Design review of a nanobody against bacterial methylmalonyl-CoA epimerase

The surface of methylmalonyl-CoA epimerase covered by this nanobody ran from a helix, across exposed nonpolar side chains, to a loop rich in charged residues.

Target sequence: MVKKVDHIAIAVKDIEQATTFYKQLGLDVSAVEEVPDQKVRVAFIPIGETHIELVEPMSKDSPISAFLEKRGEGLHHICLETDQIDHTVEHLQEQGVRMIDKSPRTGSRQTRIAFVHPKANAGVLTELVEHPDDKQSH

Starting nanobody: DVQLVESGGGLVQPGGSLRLSCAASESIEDAFATAWYRQGPGEQRELVAVILLFLADKYADSVKGRFTISRDNAKNMVYLLMSNLRPEDTAVYYCNRDDDGPWGQGTQVTVSS

Predicted complex (target, then binder):
């Protein structure tokens, strides 16, 4: 079952510049973290039970550099939290939904994730995430 | 329909290298997923590697560190550079765009001792 919007990721050219708007709204911005495996730098902006992720490329071969080149700055993906990612992914495939990840894989911080092809959601790249705590409870 | 034509297969000894090519009839620049698959004798077709437009590329565990997927958007070409080949890599190799449309005839790779 999908529980909430987990996060919204925004591709940016410069995290420090991009945080200005959110600070002007009175929001807290995390320290910048590097994610070398994905060749990106990220900052998090918590808002209630969800957060904004600002994502900046570390190098020209980052997938975020490709995004910026083709689309400019903007919405990269949305992420929806489910408490049963195996079931959710299997069910979507049974319904004919085009998946990028046909089975869940390991994400950051011991999460399990799966991406849905953007053609399935009006051109929006959609991520599904399951957090470890919810799996243990059910 | 986008037509994809695979080439570059052949007979190679274990430890050898090959570069497979996939020529597309239309631009592949905006394809979200461009992939190589393979199918061994009596087996199901399996993903080998995929270029994702805005995400990190993916590889099957069995080929990580040995195979590299790449593309040349100007030429509408996708490549699979295979090194340190093993008999288990023997298969017909196919490329596909977005898991869509009809599959091509593929290109045979045979790794024989």

Nothing was measured in a laboratory: every structure and outcome here was a computed prediction. Residues were numbered sequentially along each chain, not by an antibody scheme.

At the start, the binder's CDR1 formed salt bridges from Glu29 and Asp30 to target Lys70 and laid Phe32 against target Ile100, His117, Pro118 and Leu125. CDR2 set Phe54 on the helix and Leu55 on target Phe115 and Leu125. In CDR3, Asp98, Asp99 and Asp100 paired with target Lys119, Lys102 and Arg98, respectively. Each step made substitutions in the current lead, the best binder design up to that point.

Step 1. L52Y, A56P, K58R and D99N were assessed together, and the predicted verdict was neutral. In CDR2, Tyr52 added a hydrogen bond to target Asp101, Pro56 rested on target Gln38 and Pro63, and Arg58 reached the backbone of target Ser103 and Pro104. In CDR3, Asn99 traded a salt bridge for hydrogen bonds to the target backbone. However, binder Phe32 left target Leu125, and binder Asp98 lost its bonds to target His117 and Lys119. Gains and losses may have cancelled, and the starting design stayed.

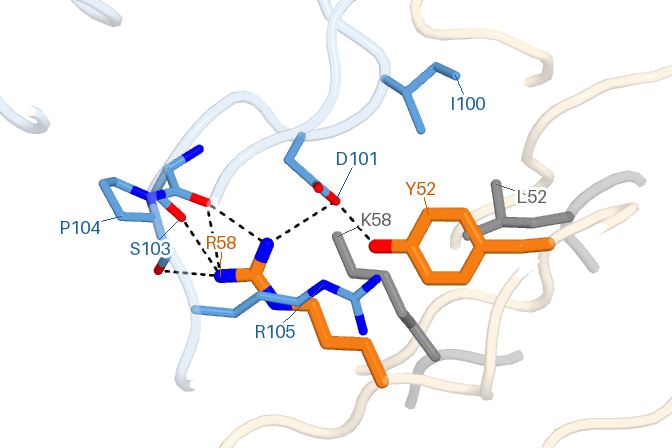
K58R and L52Y beside target Ile100, Asp101 and Arg105, with old side chains gray, new ones orange and target residues blue. Only one of the repeated predictions is pictured each time, with dashes for its possible hydrogen bonds; only those that persist from model to model count as bonds in the text.

Step 2. Introducing F32W, A33L, K58R and D99N raised the binder's predicted affinity. In CDR1, Trp32 covered target His117, Pro118 and Leu125, while Leu33 took over the contact with target Ile100, which alanine had not steadily reached. Binder Arg58 kept the salt bridge to target Asp101, and binder Asn99 gave up its ion pair but bonded to the backbone of target Met99. Fuller nonpolar coverage may have helped, although no substitution could be credited alone. All four were carried forward.

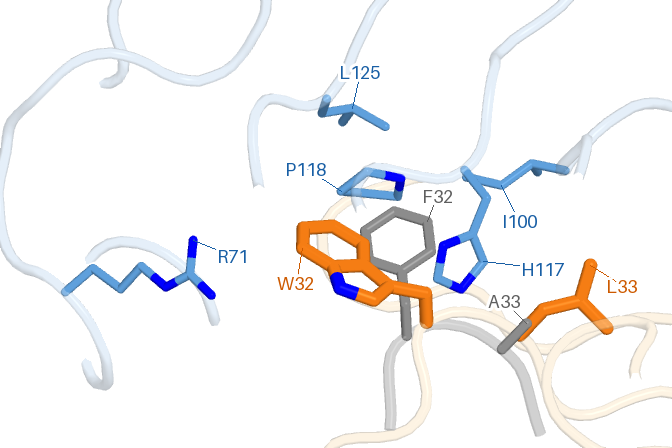
F32W and A33L near target Ile100, His117, Pro118 and Leu125.

Step 3. Carrying F54I, the modelled complex appeared far less stable than the current lead. The CDR2 phenylalanine had lain against Ala66, Phe67, Lys70 and Arg71 of the target helix, with a backbone hydrogen bond to target His76. The variant could not be placed reliably. A smaller, branched side chain probably could not cover the same stretch of helix, and Phe54 stayed.

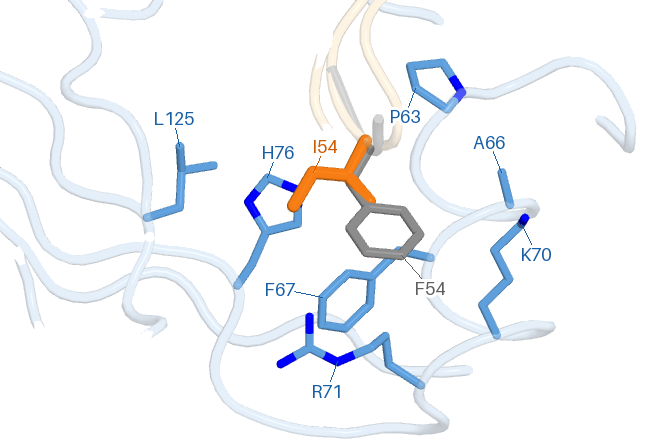
F54I beside target Ala66, Phe67, Lys70 and Arg71.

Step 4. With L55G, the binder was predicted to bind far less avidly. Leu55 in CDR2 had covered target Phe115 and Leu125, and no dependable arrangement emerged without it. Glycine both removes a nonpolar side chain and loosens the backbone, either of which might have explained the loss. The current lead was unchanged.

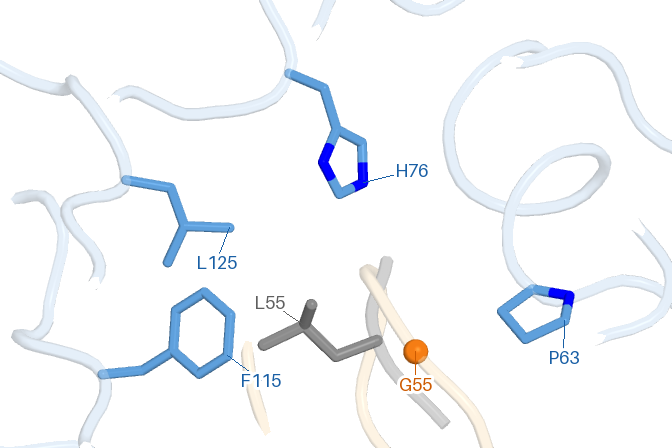
L55G near target Phe115 and Leu125.

Step 5. Due to W32F, L53I, A56L and N99R, the predicted interaction was severely undermined, and the set was dropped. Previously, binder Leu53 had grazed target Lys70, binder Ala56 had touched target Gln38, and binder Trp32 and Asn99 had made the contacts of step 2. The variant's placement was too uncertain to assign blame, though an arginine near target Lys102 could have brought charge repulsion.

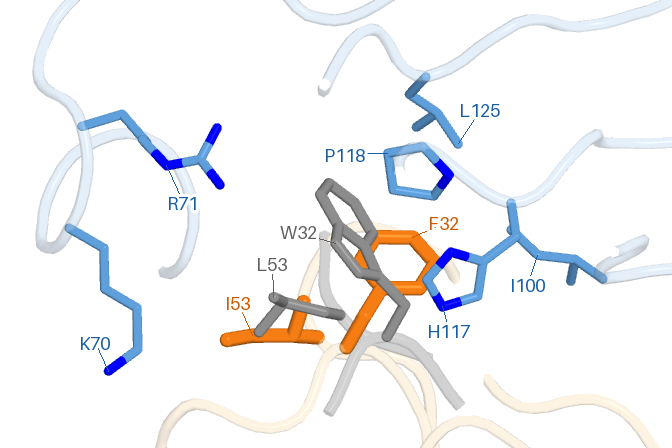
W32F and L53I near target Lys70, His117 and Pro118.

Step 6. For D100G, the computed verdict was neutral. Asp100 in CDR3 had leaned on target Arg98 and formed a salt bridge with it. Glycine hardly reached that residue, but binder Asp98 gained a backbone hydrogen bond to it. Either the new bond compensated or the salt bridge had been worth little, as is common at exposed sites. The current lead kept Asp100.

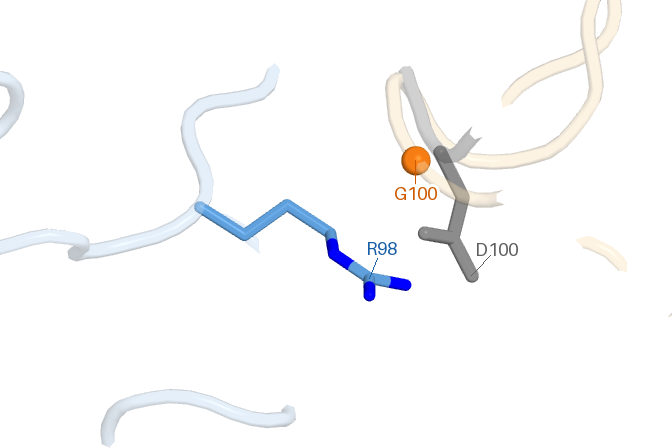
D100G beside target Arg98.

Step 7. Introducing L52N raised the expected affinity. Leu52 in CDR2 had pressed against target Ile100, whereas asparagine only brushed it. Meanwhile binder Leu55 gained contact with Ile100, and binder Leu53 settled against target Lys70. The small polar residue may have let its neighbours seat more closely, outweighing its own lost contact. Asn52 joined the current lead.

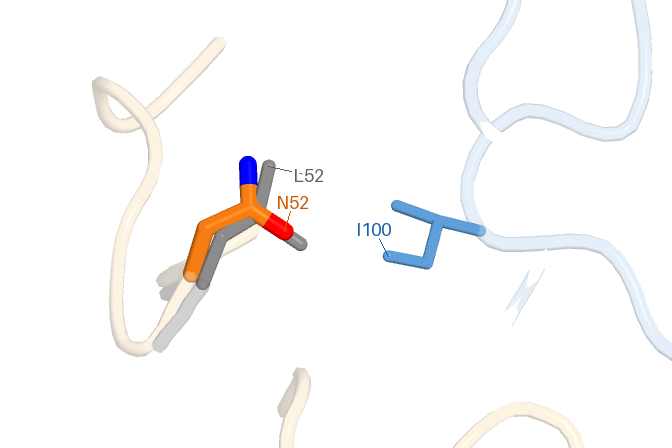
L52N beside target Ile100.

Step 8. Carrying L33A, L55S, A56S and N99E, the complex appeared much less stable in prediction, and its geometry was unresolved. The set removed two leucines that had covered target Ile100, added a hydroxyl near target Asp37, and put a charge where binder Asn99 had bonded to the backbone of target Met99 and Ile100. Lost nonpolar contact was a plausible cause, but the effects could not be separated. None was kept.

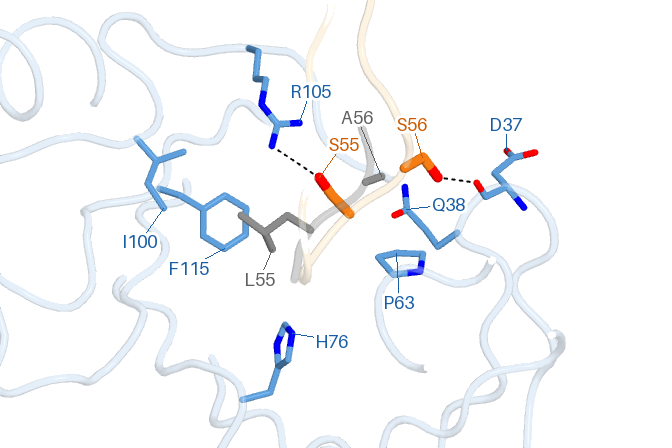
L55S and A56S near target Asp37, Gln38, Ile100 and Phe115.

Step 9. With L55I, the binder was expected to bind more avidly. Isoleucine kept target Ile100 and Phe115 but let go of Leu125. Further along CDR2, Ala56 and Asp57 gained backbone hydrogen bonds to target Arg105, and Arg58 bonded to the backbone of target Ser103. Branching close to the main chain may have steadied a loop shape suited to these bonds while preserving nonpolar contact. Ile55 was carried forward.

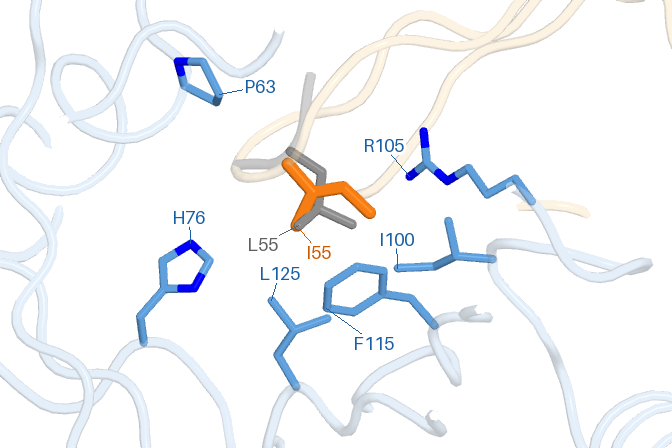
L55I among target Ile100, Arg105, Phe115 and Leu125.

Step 10. Due to N52Y, the modelled interaction was greatly weakened. Where asparagine had only skimmed target Ile100 and Arg105, tyrosine lay against both and hydrogen-bonded to target Asp101. Yet binder Ile55, Asp57 and Asp98 lost their respective links to target Ile100, Arg105 and His117. The ring seemed to gain contacts at the expense of more useful ones, a cost perhaps absent or masked in the different background of step 1. Asn52 stayed.

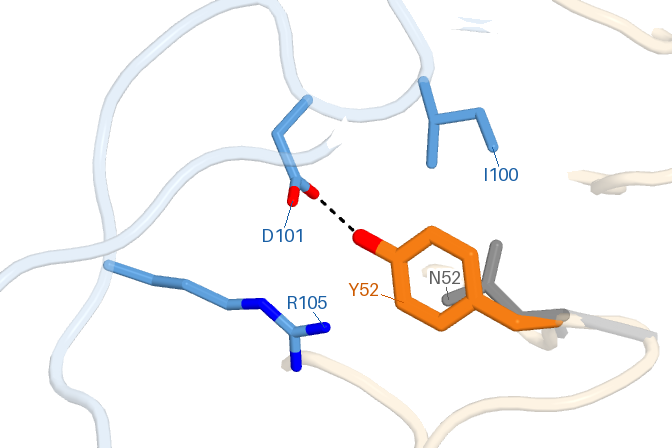
N52Y beside target Ile100, Asp101 and Arg105.

Step 11. L33F was assessed, and the predicted verdict was a large loss. Like leucine, phenylalanine at this CDR1 position met target Ile100. However, binder Glu29 and Leu53 lost their hold on target Lys70, and binder Asp98 lost its hydrogen bond to target His117. The bulkier ring may have shifted the binder on the surface, and it was not adopted.

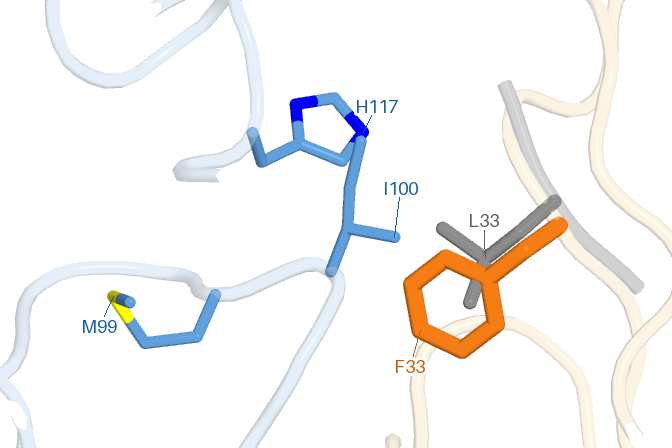
L33F near target Met99, Ile100 and His117.

Step 12. Introducing D98K sharply lowered the predicted affinity. Asp98 in CDR3 had sat against target His117 and hydrogen-bonded to it, whereas the variant had no trustworthy placement. Lysine is longer, positively charged and unable to accept a hydrogen bond, so it probably suited neither the histidine nor nearby target Arg98 and Lys102. The aspartate was retained.

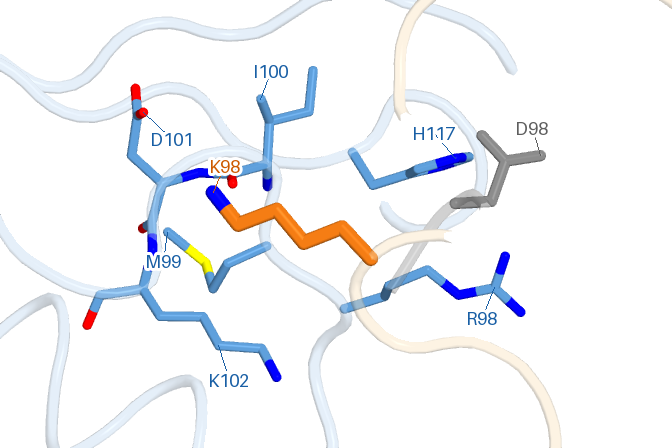
D98K laid onto the earlier design's pose, near target Arg98, Lys102 and His117.

Step 13. Carrying A56V, the modelled complex appeared about as stable as the current lead. Valine kept the backbone hydrogen bond from CDR2 to target Arg105 and added contact with target Gln38 and Pro63. The extra contact brought no evident benefit, suggesting that the main chain mattered more here. Ala56 remained.

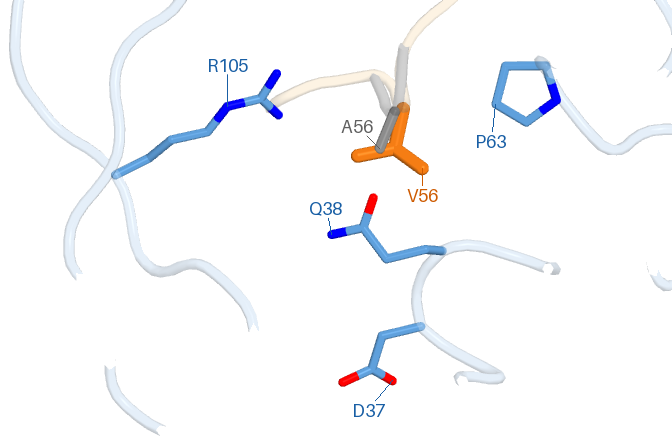
A56V near target Gln38, Pro63 and Arg105.

Step 14. With L33Q, the binder was predicted to hold the target far less avidly. Glutamine still touched target Ile100 and added a hydrogen bond to its backbone, but binder Asn99 lost its own bond there. Binder Leu53 also left target Lys70, and binder Asp98 lost its bond to target His117. Together with step 11, this suggested that the site needed both moderate size and nonpolar character. Leu33 stayed.

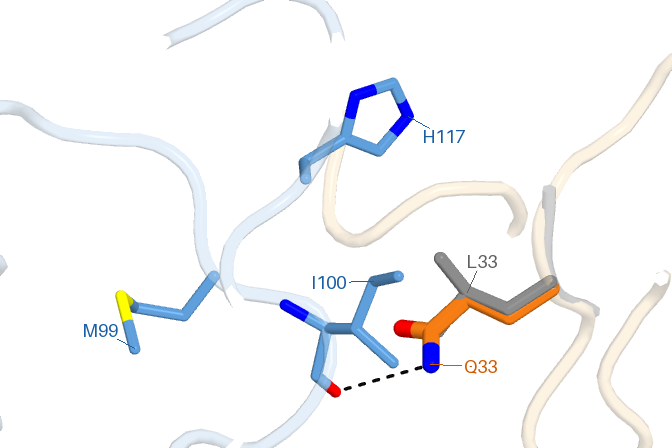
L33Q beside target Met99, Ile100 and His117.

Step 15. Due to F54W, the computed interaction was undermined. Tryptophan retained target Ala66, Phe67 and Lys70 and the backbone bond to His76, but lost Arg71, while binder Leu53 slipped off Lys70. The penalty was milder than with isoleucine, so the helix seemed to favor an aromatic ring of phenylalanine's size. The substitution was dropped.

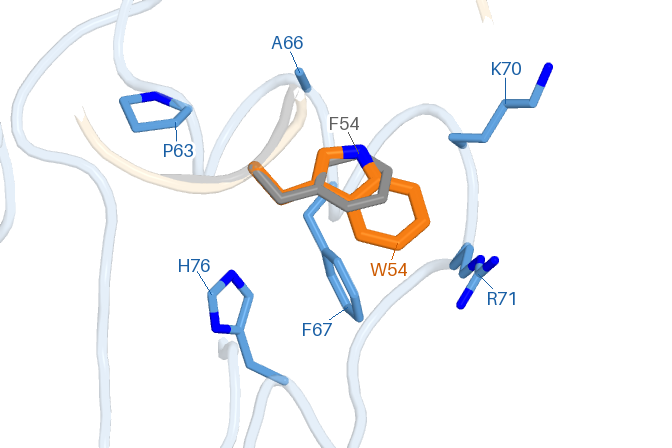
F54W beside target Ala66, Phe67, Lys70 and Arg71.

Step 16. For D98V, the computed verdict was a large loss. Valine's side chain could not replace the hydrogen bond from CDR3 to target His117, and no reliable complex was obtained. Since both a long cation and a small nonpolar residue fared badly, aspartate's short acidic side chain probably mattered in itself. It was kept.

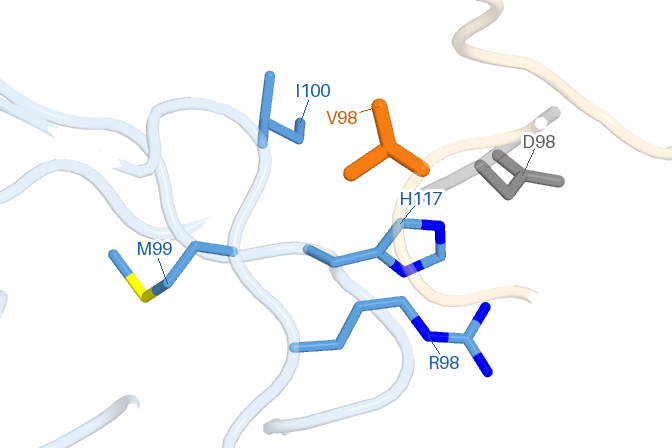
D98V laid onto the earlier design's pose, near target Arg98, Ile100 and His117.

Step 17. Introducing T34M raised the predicted affinity. Neither threonine nor methionine at this CDR1 position touched the target consistently, so the contacts did not explain the gain. An effect on the nanobody's own packing was possible but untested. Met34 entered the current lead.

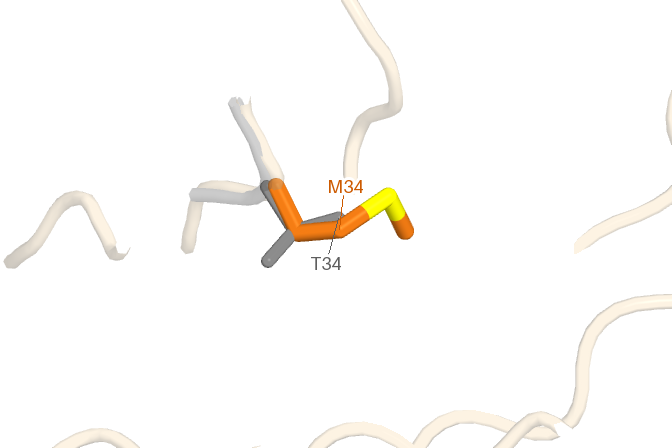
T34M, with no target residue close enough to be drawn.

Step 18. Carrying W32K, L33F, I55M and R58V, the predicted complex appeared far less stable and had no dependable geometry. The set removed the binder's ring from target His117, Pro118 and Leu125, reshaped two side chains on target Ile100, and took away the arginine that had bonded to target Asp101, Ser103 and Pro104. L33F had already been costly alone, but the other three could not be judged separately. None was adopted.

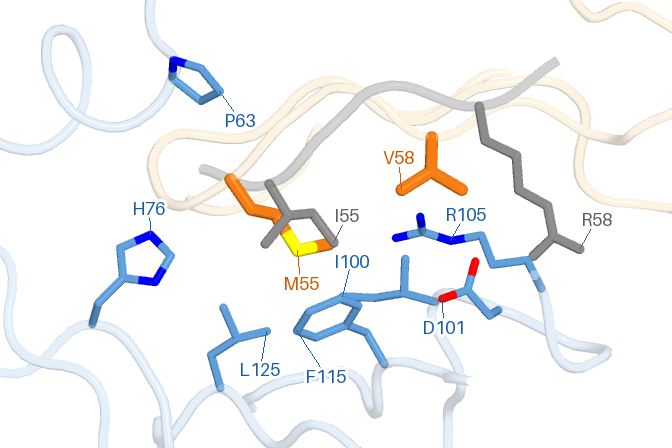
I55M and R58V near target Ile100, Asp101, Arg105 and Phe115.

The best design was the one from step 17, carrying F32W, A33L, T34M, L52N, L55I, K58R and D99N. It was predicted to be far better than the start, and its interface was modelled with confidence.

Final nanobody: DVQLVESGGGLVQPGGSLRLSCAASESIEDAWLMAWYRQGPGEQRELVAVINLFIADRYADSVKGRFTISRDNAKNMVYLLMSNLRPEDTAVYYCNRDNDGPWGQGTQVTVSS

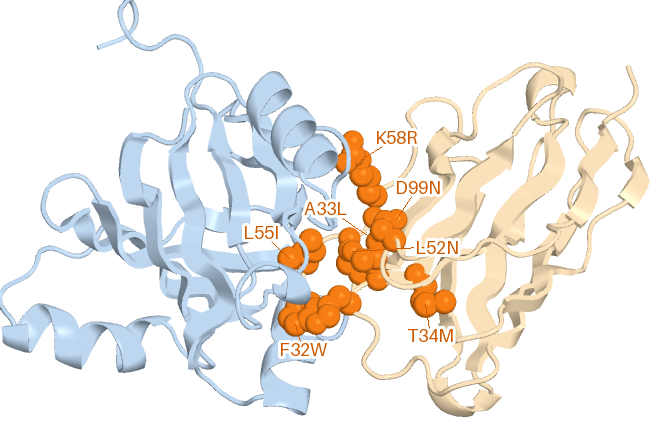
The final complex, with the target pale blue, the binder pale orange and side chains that differ from the start as orange spheres.

The predictions favored a closely fitted nonpolar core on the binder: Phe54 on the target helix, Leu33 on target Ile100, and Ile55 on target Ile100 and Phe115. An aromatic residue at binder position 32 covered target His117, Pro118 and Leu125, although tryptophan was never tested alone. Binder Asn52 and Met34 helped with little or no direct contact.

Around that core, the predictions favored binder Asp98 against target His117 and a CDR2 backbone able to bond to target Arg105. Binder Glu29 and Asp30 paired with target Lys70, and binder Arg58 and Asn99 engaged the target's charged loop, but their individual worth was not established. Binder positions 56 and 100 tolerated valine and glycine, respectively. The changes to avoid, by these predictions, were isoleucine or tryptophan at binder position 54, glycine at 55, an aromatic or polar residue at 33, a bulky ring in place of Asn52, and loss of the acid at 98. A new contact did not pay when it came at the cost of several established ones.